Biochemist: The target is a DUF3572 family protein from Paracoccaceae, possibly just one domain of it, and the binder is a nanobody.

Target sequence: MKNPGKPPVYGREAAETLGAQALEWLAGDPERLTGFLGASGLSPRELMTRASDPAILGAILDHLMTSDDLVMAFCDAMGLSYLAPQAARAVLPGGETWHWT

Starting nanobody: QVQLQESGGGLVQAGGSLRLSCTYSGQFASFQPVGWFRQAPGKERETVATISPVIGSTQYADAVKGRFTISRDNAKDTVYLEMNSLKPEDTAVYYCASWRYGTTDEEYFNWGQGTQVTVSS

Computed backbone of the complex, before any changes:
């Protein structure tokens, strides 16, 4: 736990790109995509229509972070720090209001 | 089941232009990468252009860079290939295909039936 390295710093555009990458990664596995659709209540059409919406991209990152296995699999596939989804989420809509104990 | 259908092929003079359309259907089809491929008589099928579903990242074969443009309109469930400055060597059957991200074996792609493009000199 000590010295996990510097957390990545995300600007808004980079965070949106990470969210879009996460959506593309989820969509590569029908079970993973179905899991997000079920959790969010979105239809496939609604999700694709709103795929560039920063609030939707934030929700995708939230979904990844509900499971250690899921977020680690994504980060490993993309060569990212395990802190990257959290850092990106913080600069997308709703990220500042999700800080609670 | 994802299904794809090409249209827009035909006969055109060298230097001319065509726009191919690939209409896709099926649950989750809009979330898959799509590509255009072509096969000339006596040759192996080759990749022409690809486009990712969300980011819209594109890749092109060297032979078509600067002349062909792939684009995607998920509201119309369609991927386009705009082909400009056509040459006789572009003559081929053009196929669109989609695949699940990470799939590398073309046997598992979802293939259209193909549309003929013939470029006369």
């Amino acid at each position: 736990m000590k010295n996990p390295g510097k957390p990545p710093v995300y600007g808004r555009e980079a965070a949106e790109t990470l969210g879009a990458q996460a959506l593309e990664w989820l969509a590569g596995d029908p079970e993973r995509l179905t899991g997000f659709l079920g959790a969010s209540g979105l239809s496939p059409r609604e999700l694709m229509t709103r795929a560039s919406d920063p609030a939707i991209l934030g929700a995708i990152l939230d979904h990844l972070m509900t499971s250690d296995d899921l977020v680690m699999a994504f980060c490993d596939a993309m060569g990212l720090s395990y802190l990257a989804p959290q850092a990106a989420r913080a600069v997308l809509p709703g990220g500042e209001t999700w800080h609670w104990t | 089941q994802v299904q794809l259908q090409e249209s827009g092929g035909g006969l055109v003079q060298a230097g001319g232009s065509l726009r191919l359309s690939c209409t896709y259907s099926g649950q989750f089809a809009s979330f898959q990468p799509v590509g255009w491929f072509r096969q000339a008589p006596g040759k192996e099928r080759e990749t022409v252009a690809t486009i990712s579903p969300v980011i819209g990242s594109t890749q092109y074969a060297d032979a078509v860079k600067g002349r062909f443009t792939i684009s995607r309109d998920n509201a119309k469930d369609t991927v386009y290939l705009e082909m400009n400055s056509l040459k006789p060597e572009d003559t081929a059957v053009y196929y669109c295909a989609s695949w699940r991200y990470g799939t590398t074996d073309e046997e598992y792609f979802n293939w259209g039936q193909g549309t003929q493009v013939t470029v006369s000199s």

What is the site like?

Structural biologist: It is mostly helical. Target L23, A27, L33, L37, P44, L47 and M48 form a nonpolar surface that meets the binder's CDR1, while acidic E24 faces CDR2, and G28 and P30 meet CDR3. Numbering runs sequentially along each chain, without an antibody scheme. All structures and binding effects here are model predictions, not experimental findings.

Biochemist: The first trial is V54W, in CDR2. What happens?

Structural biologist: The modelled interaction gets much weaker. Binder V54 rests against target A20, L23 and E24, and its backbone hydrogen-bonds to E24. Tryptophan leaves no reliable pose, probably because it is too bulky so close to the helix.

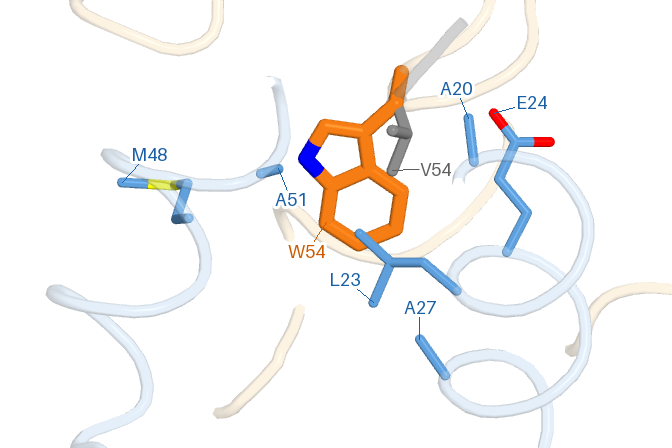
V54W near target A20, L23 and E24, with the old side chain gray, the new one orange and target residues blue. Only one of the repeated predictions is pictured each time, with dashes for its possible hydrogen bonds; a bond that most other predictions lack is treated as absent in the text.

Biochemist: What about S30T, in CDR1?

Structural biologist: It is inferior to the starting design by the score. Serine touches target M48, whereas the threonine variant cannot be placed with confidence. Branching next to the backbone may suit this loop poorly.

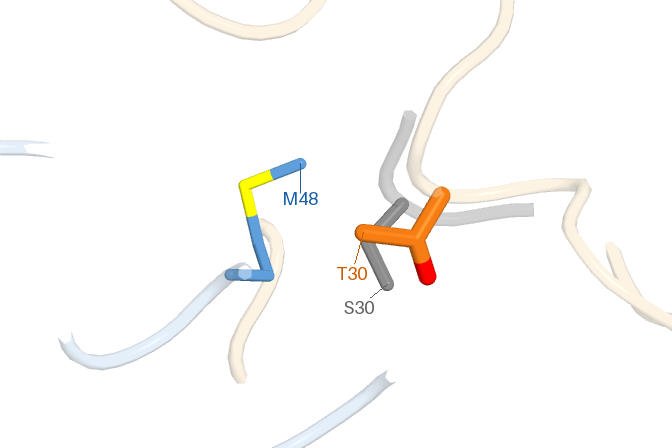
S30T beside target M48.

Biochemist: And G56D, in CDR2?

Structural biologist: Predicted binding weakens, and the pose becomes uncertain. Glycine only grazes target E24, but aspartate might bring an unwelcome negative charge toward that acid.

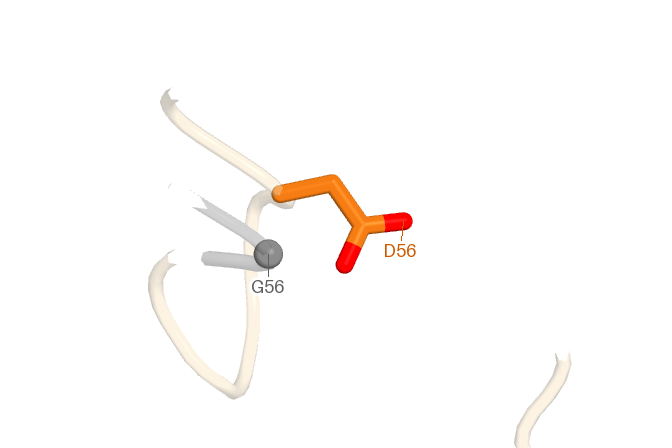
G56D, with no target residue close enough to be drawn.

Biochemist: How does F31W fare in CDR1?

Structural biologist: By the score, it is inferior. Binder F31 nestles among target L23, A27, L33, P44, L47 and M48. Tryptophan yields no dependable arrangement, suggesting that this pocket has little room for a second ring.

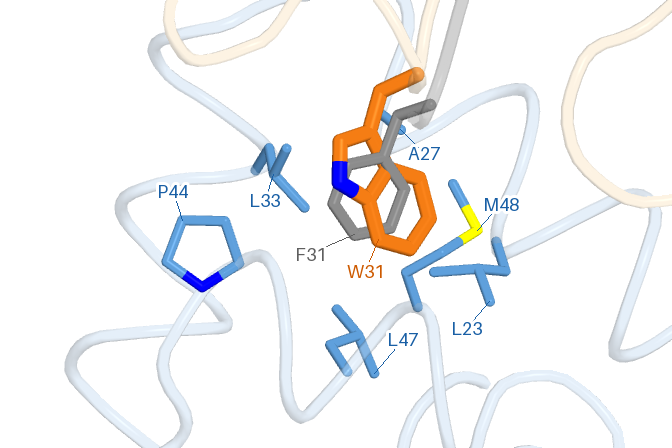
F31W among target L23, A27, L33, P44, L47 and M48.

Biochemist: Next come G56L and R100Y together, in CDR2 and CDR3.

Structural biologist: The modelled interaction gets stronger, and this becomes the best design so far. Leucine, like glycine, only brushes target E24. Tyrosine gives up arginine's hydrogen bond to the backbone of target G28 but stays against P30. Aromatic rings often sit well on proline, though neither mutation can be credited alone.

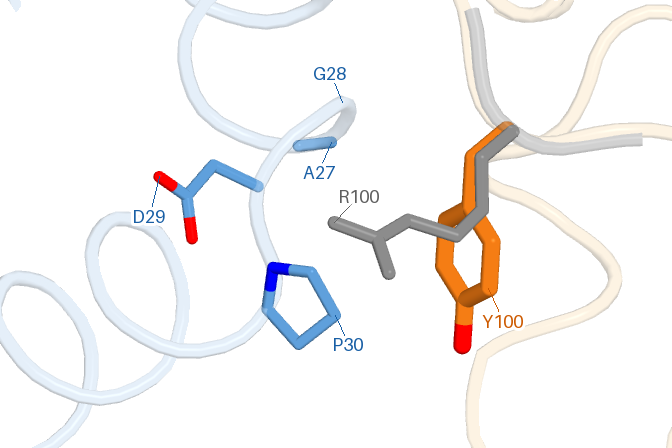
R100Y near target A27, G28, D29 and P30.

Biochemist: Building on that, what do S30H and P53S do?

Structural biologist: The pair is far inferior by the score. Binder S30 contacts target M48 and binder P53 contacts E24, but the variant has no trustworthy pose. Histidine's ring or the loss of proline's rigidity could be responsible.

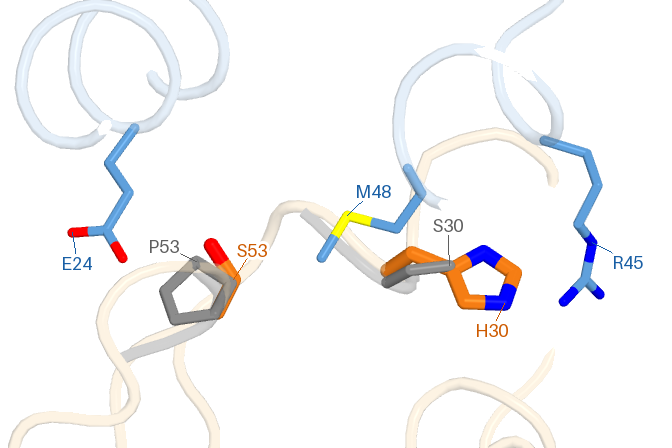
S30H and P53S with target E24, R45 and M48.

Biochemist: What if the mutation is F31M?

Structural biologist: The computed interaction becomes much weaker, with no clear docking. Methionine is hydrophobic too, but its flexible chain probably cannot fill the pocket around target L23, L33 and L47 as a flat ring does.

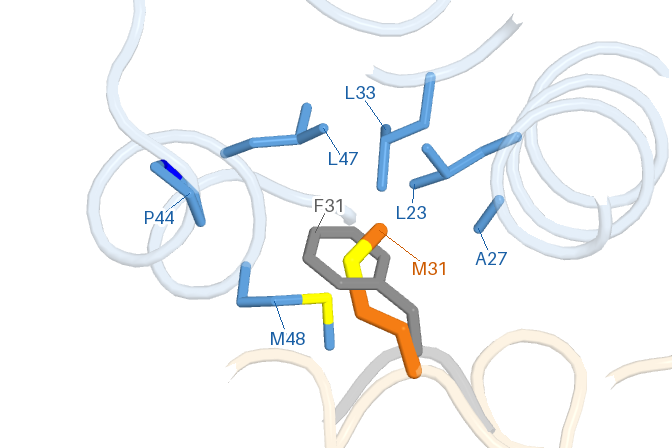
F31M among target L23, A27, L33, P44, L47 and M48.

Biochemist: And P53V on its own?

Structural biologist: It is far inferior to the best design so far by the score. Proline lies against target E24, while valine leaves the placement unresolved. Since the two are similar in size, I suspect proline's constraint on the CDR2 backbone matters.

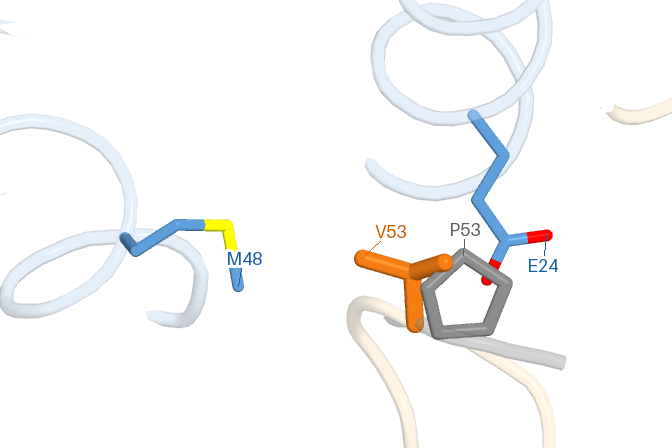
P53V near target E24 and M48.

Biochemist: What does F28T do in CDR1?

Structural biologist: It weakens the modelled interaction. Binder F28 covers target L33, L37 and P44, and with threonine the pose is in doubt. A small polar side chain presumably covers too little of that greasy patch.

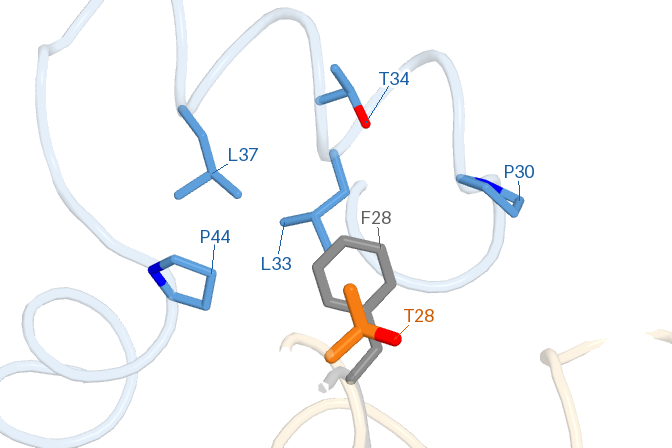
F28T facing target P30, L33, T34, L37 and P44.

Biochemist: How about Q27M with F31Y, both in CDR1?

Structural biologist: Predicted binding is much weaker, and no convincing pose emerges. Binder Q27 hardly reaches target P44, whereas F31 occupies the nonpolar pocket. Burying tyrosine's hydroxyl there could be costly, but this trial does not separate the mutations.

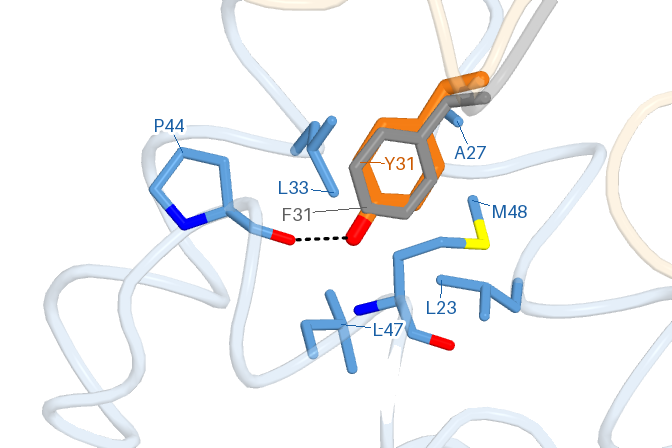
F31Y among target L23, A27, L33, P44, L47 and M48.

Biochemist: And F28W?

Structural biologist: That is inferior by the score. Phenylalanine's fit against target L33, L37 and P44 gives way to an uncertain placement. With both a smaller and a larger residue losing, shape seems important here.

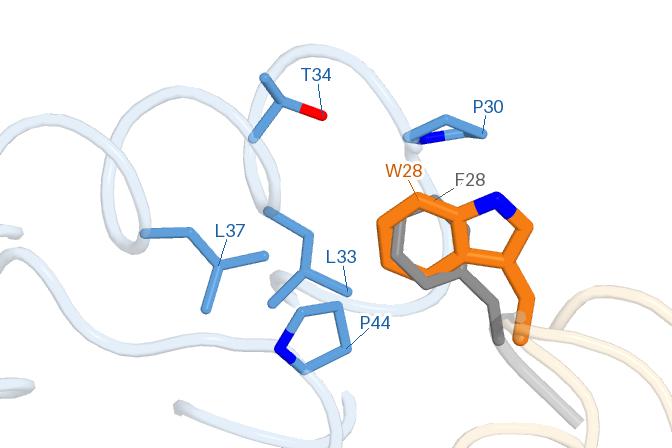
F28W facing target P30, L33, T34, L37 and P44.

Biochemist: What comes of S52P, in CDR2?

Structural biologist: A much weaker modelled interaction, without a credible pose. Serine hydrogen-bonds to target E24. Proline has no donor to offer and may also distort the loop.

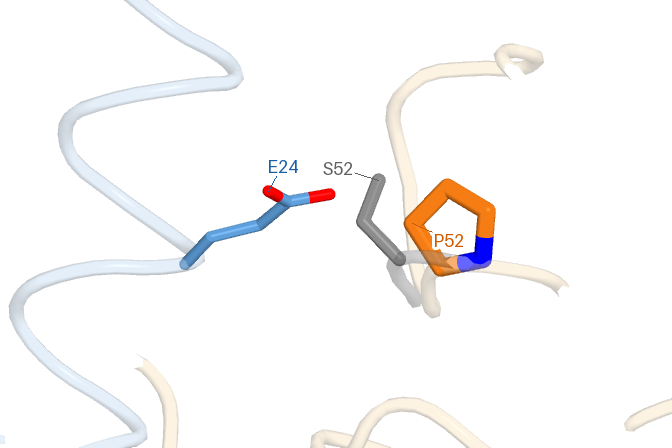
S52P beside target E24.

Biochemist: What about S30E?

Structural biologist: The modelled interaction gets much stronger, making this the best design so far. Glutamate touches target M48, as serine does, and binder F28 gains a contact with target P30. Nearby target R45 might attract the new charge, but no salt bridge is predicted, so the contacts only partly explain the gain.

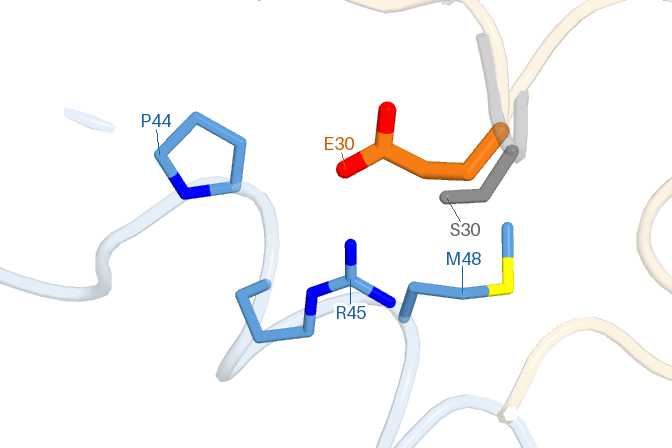
S30E near target P44, R45 and M48.

Biochemist: With that in place, how do F28Y and Y100M fare?

Structural biologist: Together they are far inferior by the score. Binder Y28 keeps the contacts with target P30, L33, L37 and P44 and adds a hydrogen bond to T34. Binder Y100 by now touches both target G28 and P30, while methionine retains only P30. Either mutation could be at fault, and an extra hydrogen bond is no guarantee of improvement.

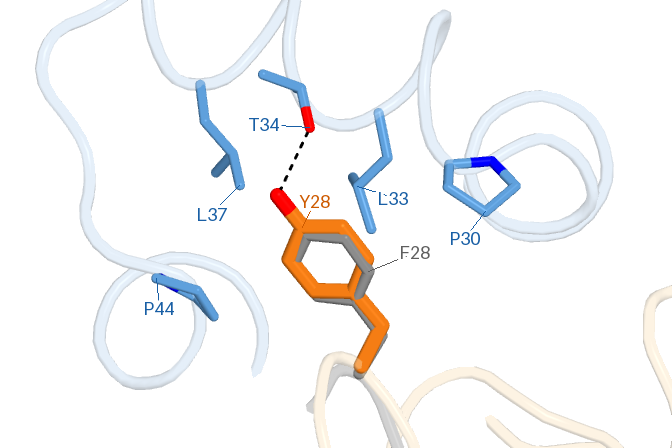
F28Y facing target P30, L33, T34, L37 and P44.

Biochemist: And S52G?

Structural biologist: The computed interaction weakens greatly. Serine's hydrogen bond to target E24 disappears, leaving glycine scarcely in contact. That points to a role for the hydroxyl, although a floppier loop could contribute.

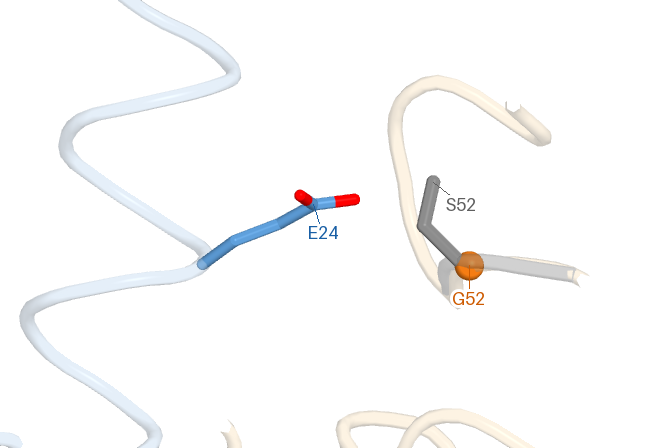
S52G beside target E24.

Biochemist: What happens with Y100D alone?

Structural biologist: By the score, it is far inferior. Aspartate loses target P30 and only skims G28. Binder Y101 picks up a contact with G28, but binder F31 loses target L23. A short, charged side chain seems a poor substitute for a ring on this surface.

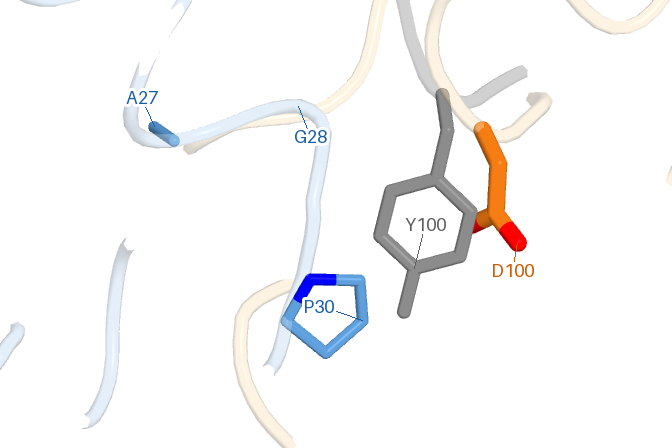
Y100D near target A27, G28 and P30.

Biochemist: How about S52L together with Y101L?

Structural biologist: The modelled interaction is much weaker, and the pose is unreliable. Binder S52 bonds to target E24, and Y101, in CDR3, leans on target W25 and M78. The leucines remove both a hydrogen-bond donor and an aromatic ring, so their effects cannot be disentangled.

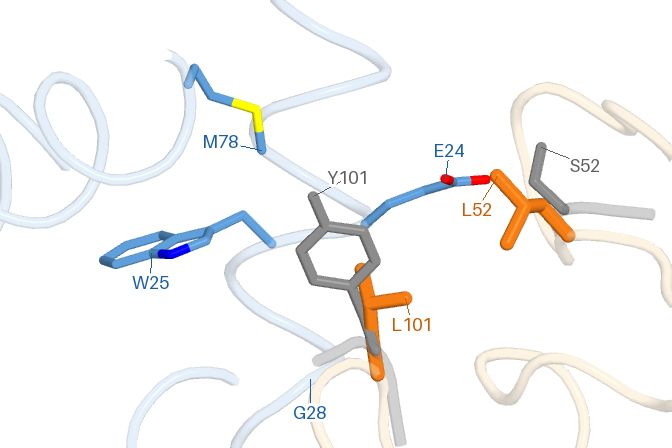
Y101L and S52L with target E24, W25, G28 and M78.

Biochemist: What does I55L do in CDR2?

Structural biologist: It is superior by the score and becomes the best design so far. Leucine keeps isoleucine's contacts with target A20, Q21 and E24, plus the backbone hydrogen bond to E24, and also reaches T17. Branching farther from the backbone apparently lets it cover more of the helix.

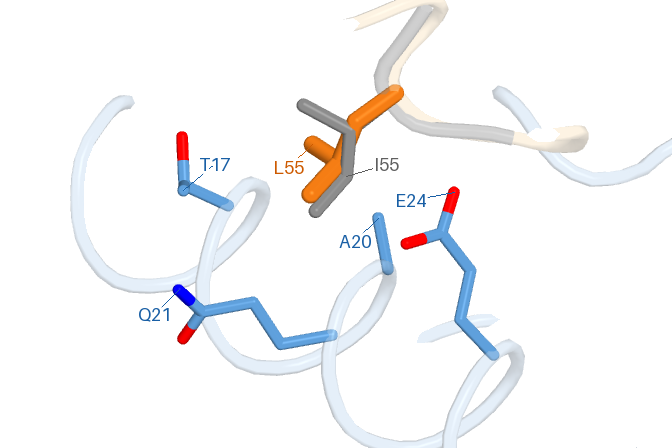
I55L against target T17, A20, Q21 and E24.

Biochemist: And P53K?

Structural biologist: Predicted binding gets much weaker. Proline's contact with target E24 is replaced by no well-defined pose. Lysine could in principle pair with that acid, but as with valine, the loop's shape probably suffers.

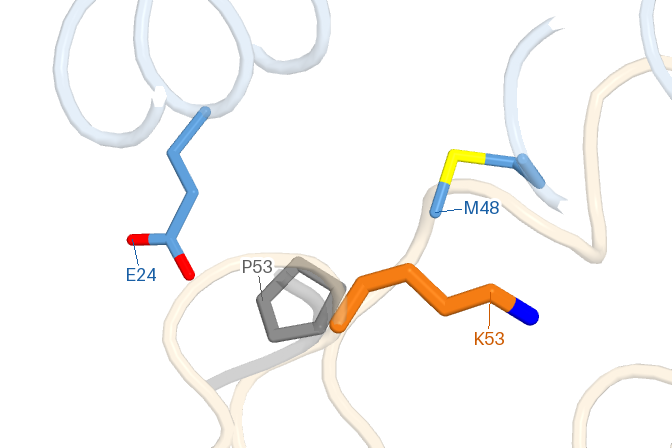
P53K near target E24 and M48.

Biochemist: Which design is best overall?

Structural biologist: The one carrying S30E, I55L, G56L and R100Y. It is far superior to the start by the score, and its interface is confidently predicted.

Final nanobody: QVQLQESGGGLVQAGGSLRLSCTYSGQFAEFQPVGWFRQAPGKERETVATISPVLLSTQYADAVKGRFTISRDNAKDTVYLEMNSLKPEDTAVYYCASWYYGTTDEEYFNWGQGTQVTVSS

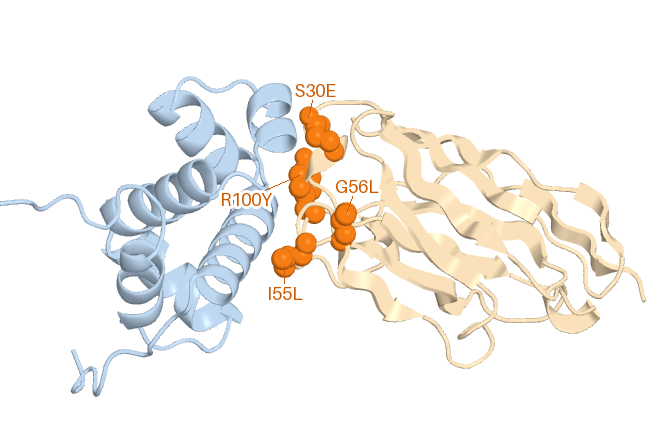
The whole final complex, with the target pale blue, the binder pale orange and side chains that differ from the start as orange spheres.

Biochemist: So what does this target want from a binder?

Structural biologist: In CDR1, the predictions favor phenylalanine at binder positions 28 and 31, covering the nonpolar surface around target L33 and P44, and glutamate at 30, beside target M48.

In CDR2, they favor a loop fitted around target E24: serine at 52 to donate a hydrogen bond, rigid proline at 53, and compact valine at 54 followed by leucine at 55, both bonding to E24 through their backbones. In CDR3, they favor tyrosine at 100, against target G28 and P30, while the unchanged tyrosine at 101 meets E24, W25 and M78. Leucine at 56 comes along, but its own value is unknown.

They argue against replacing either phenylalanine, S52 or P53, and against tryptophan at 54, threonine at 30, or aspartate at 56 or 100.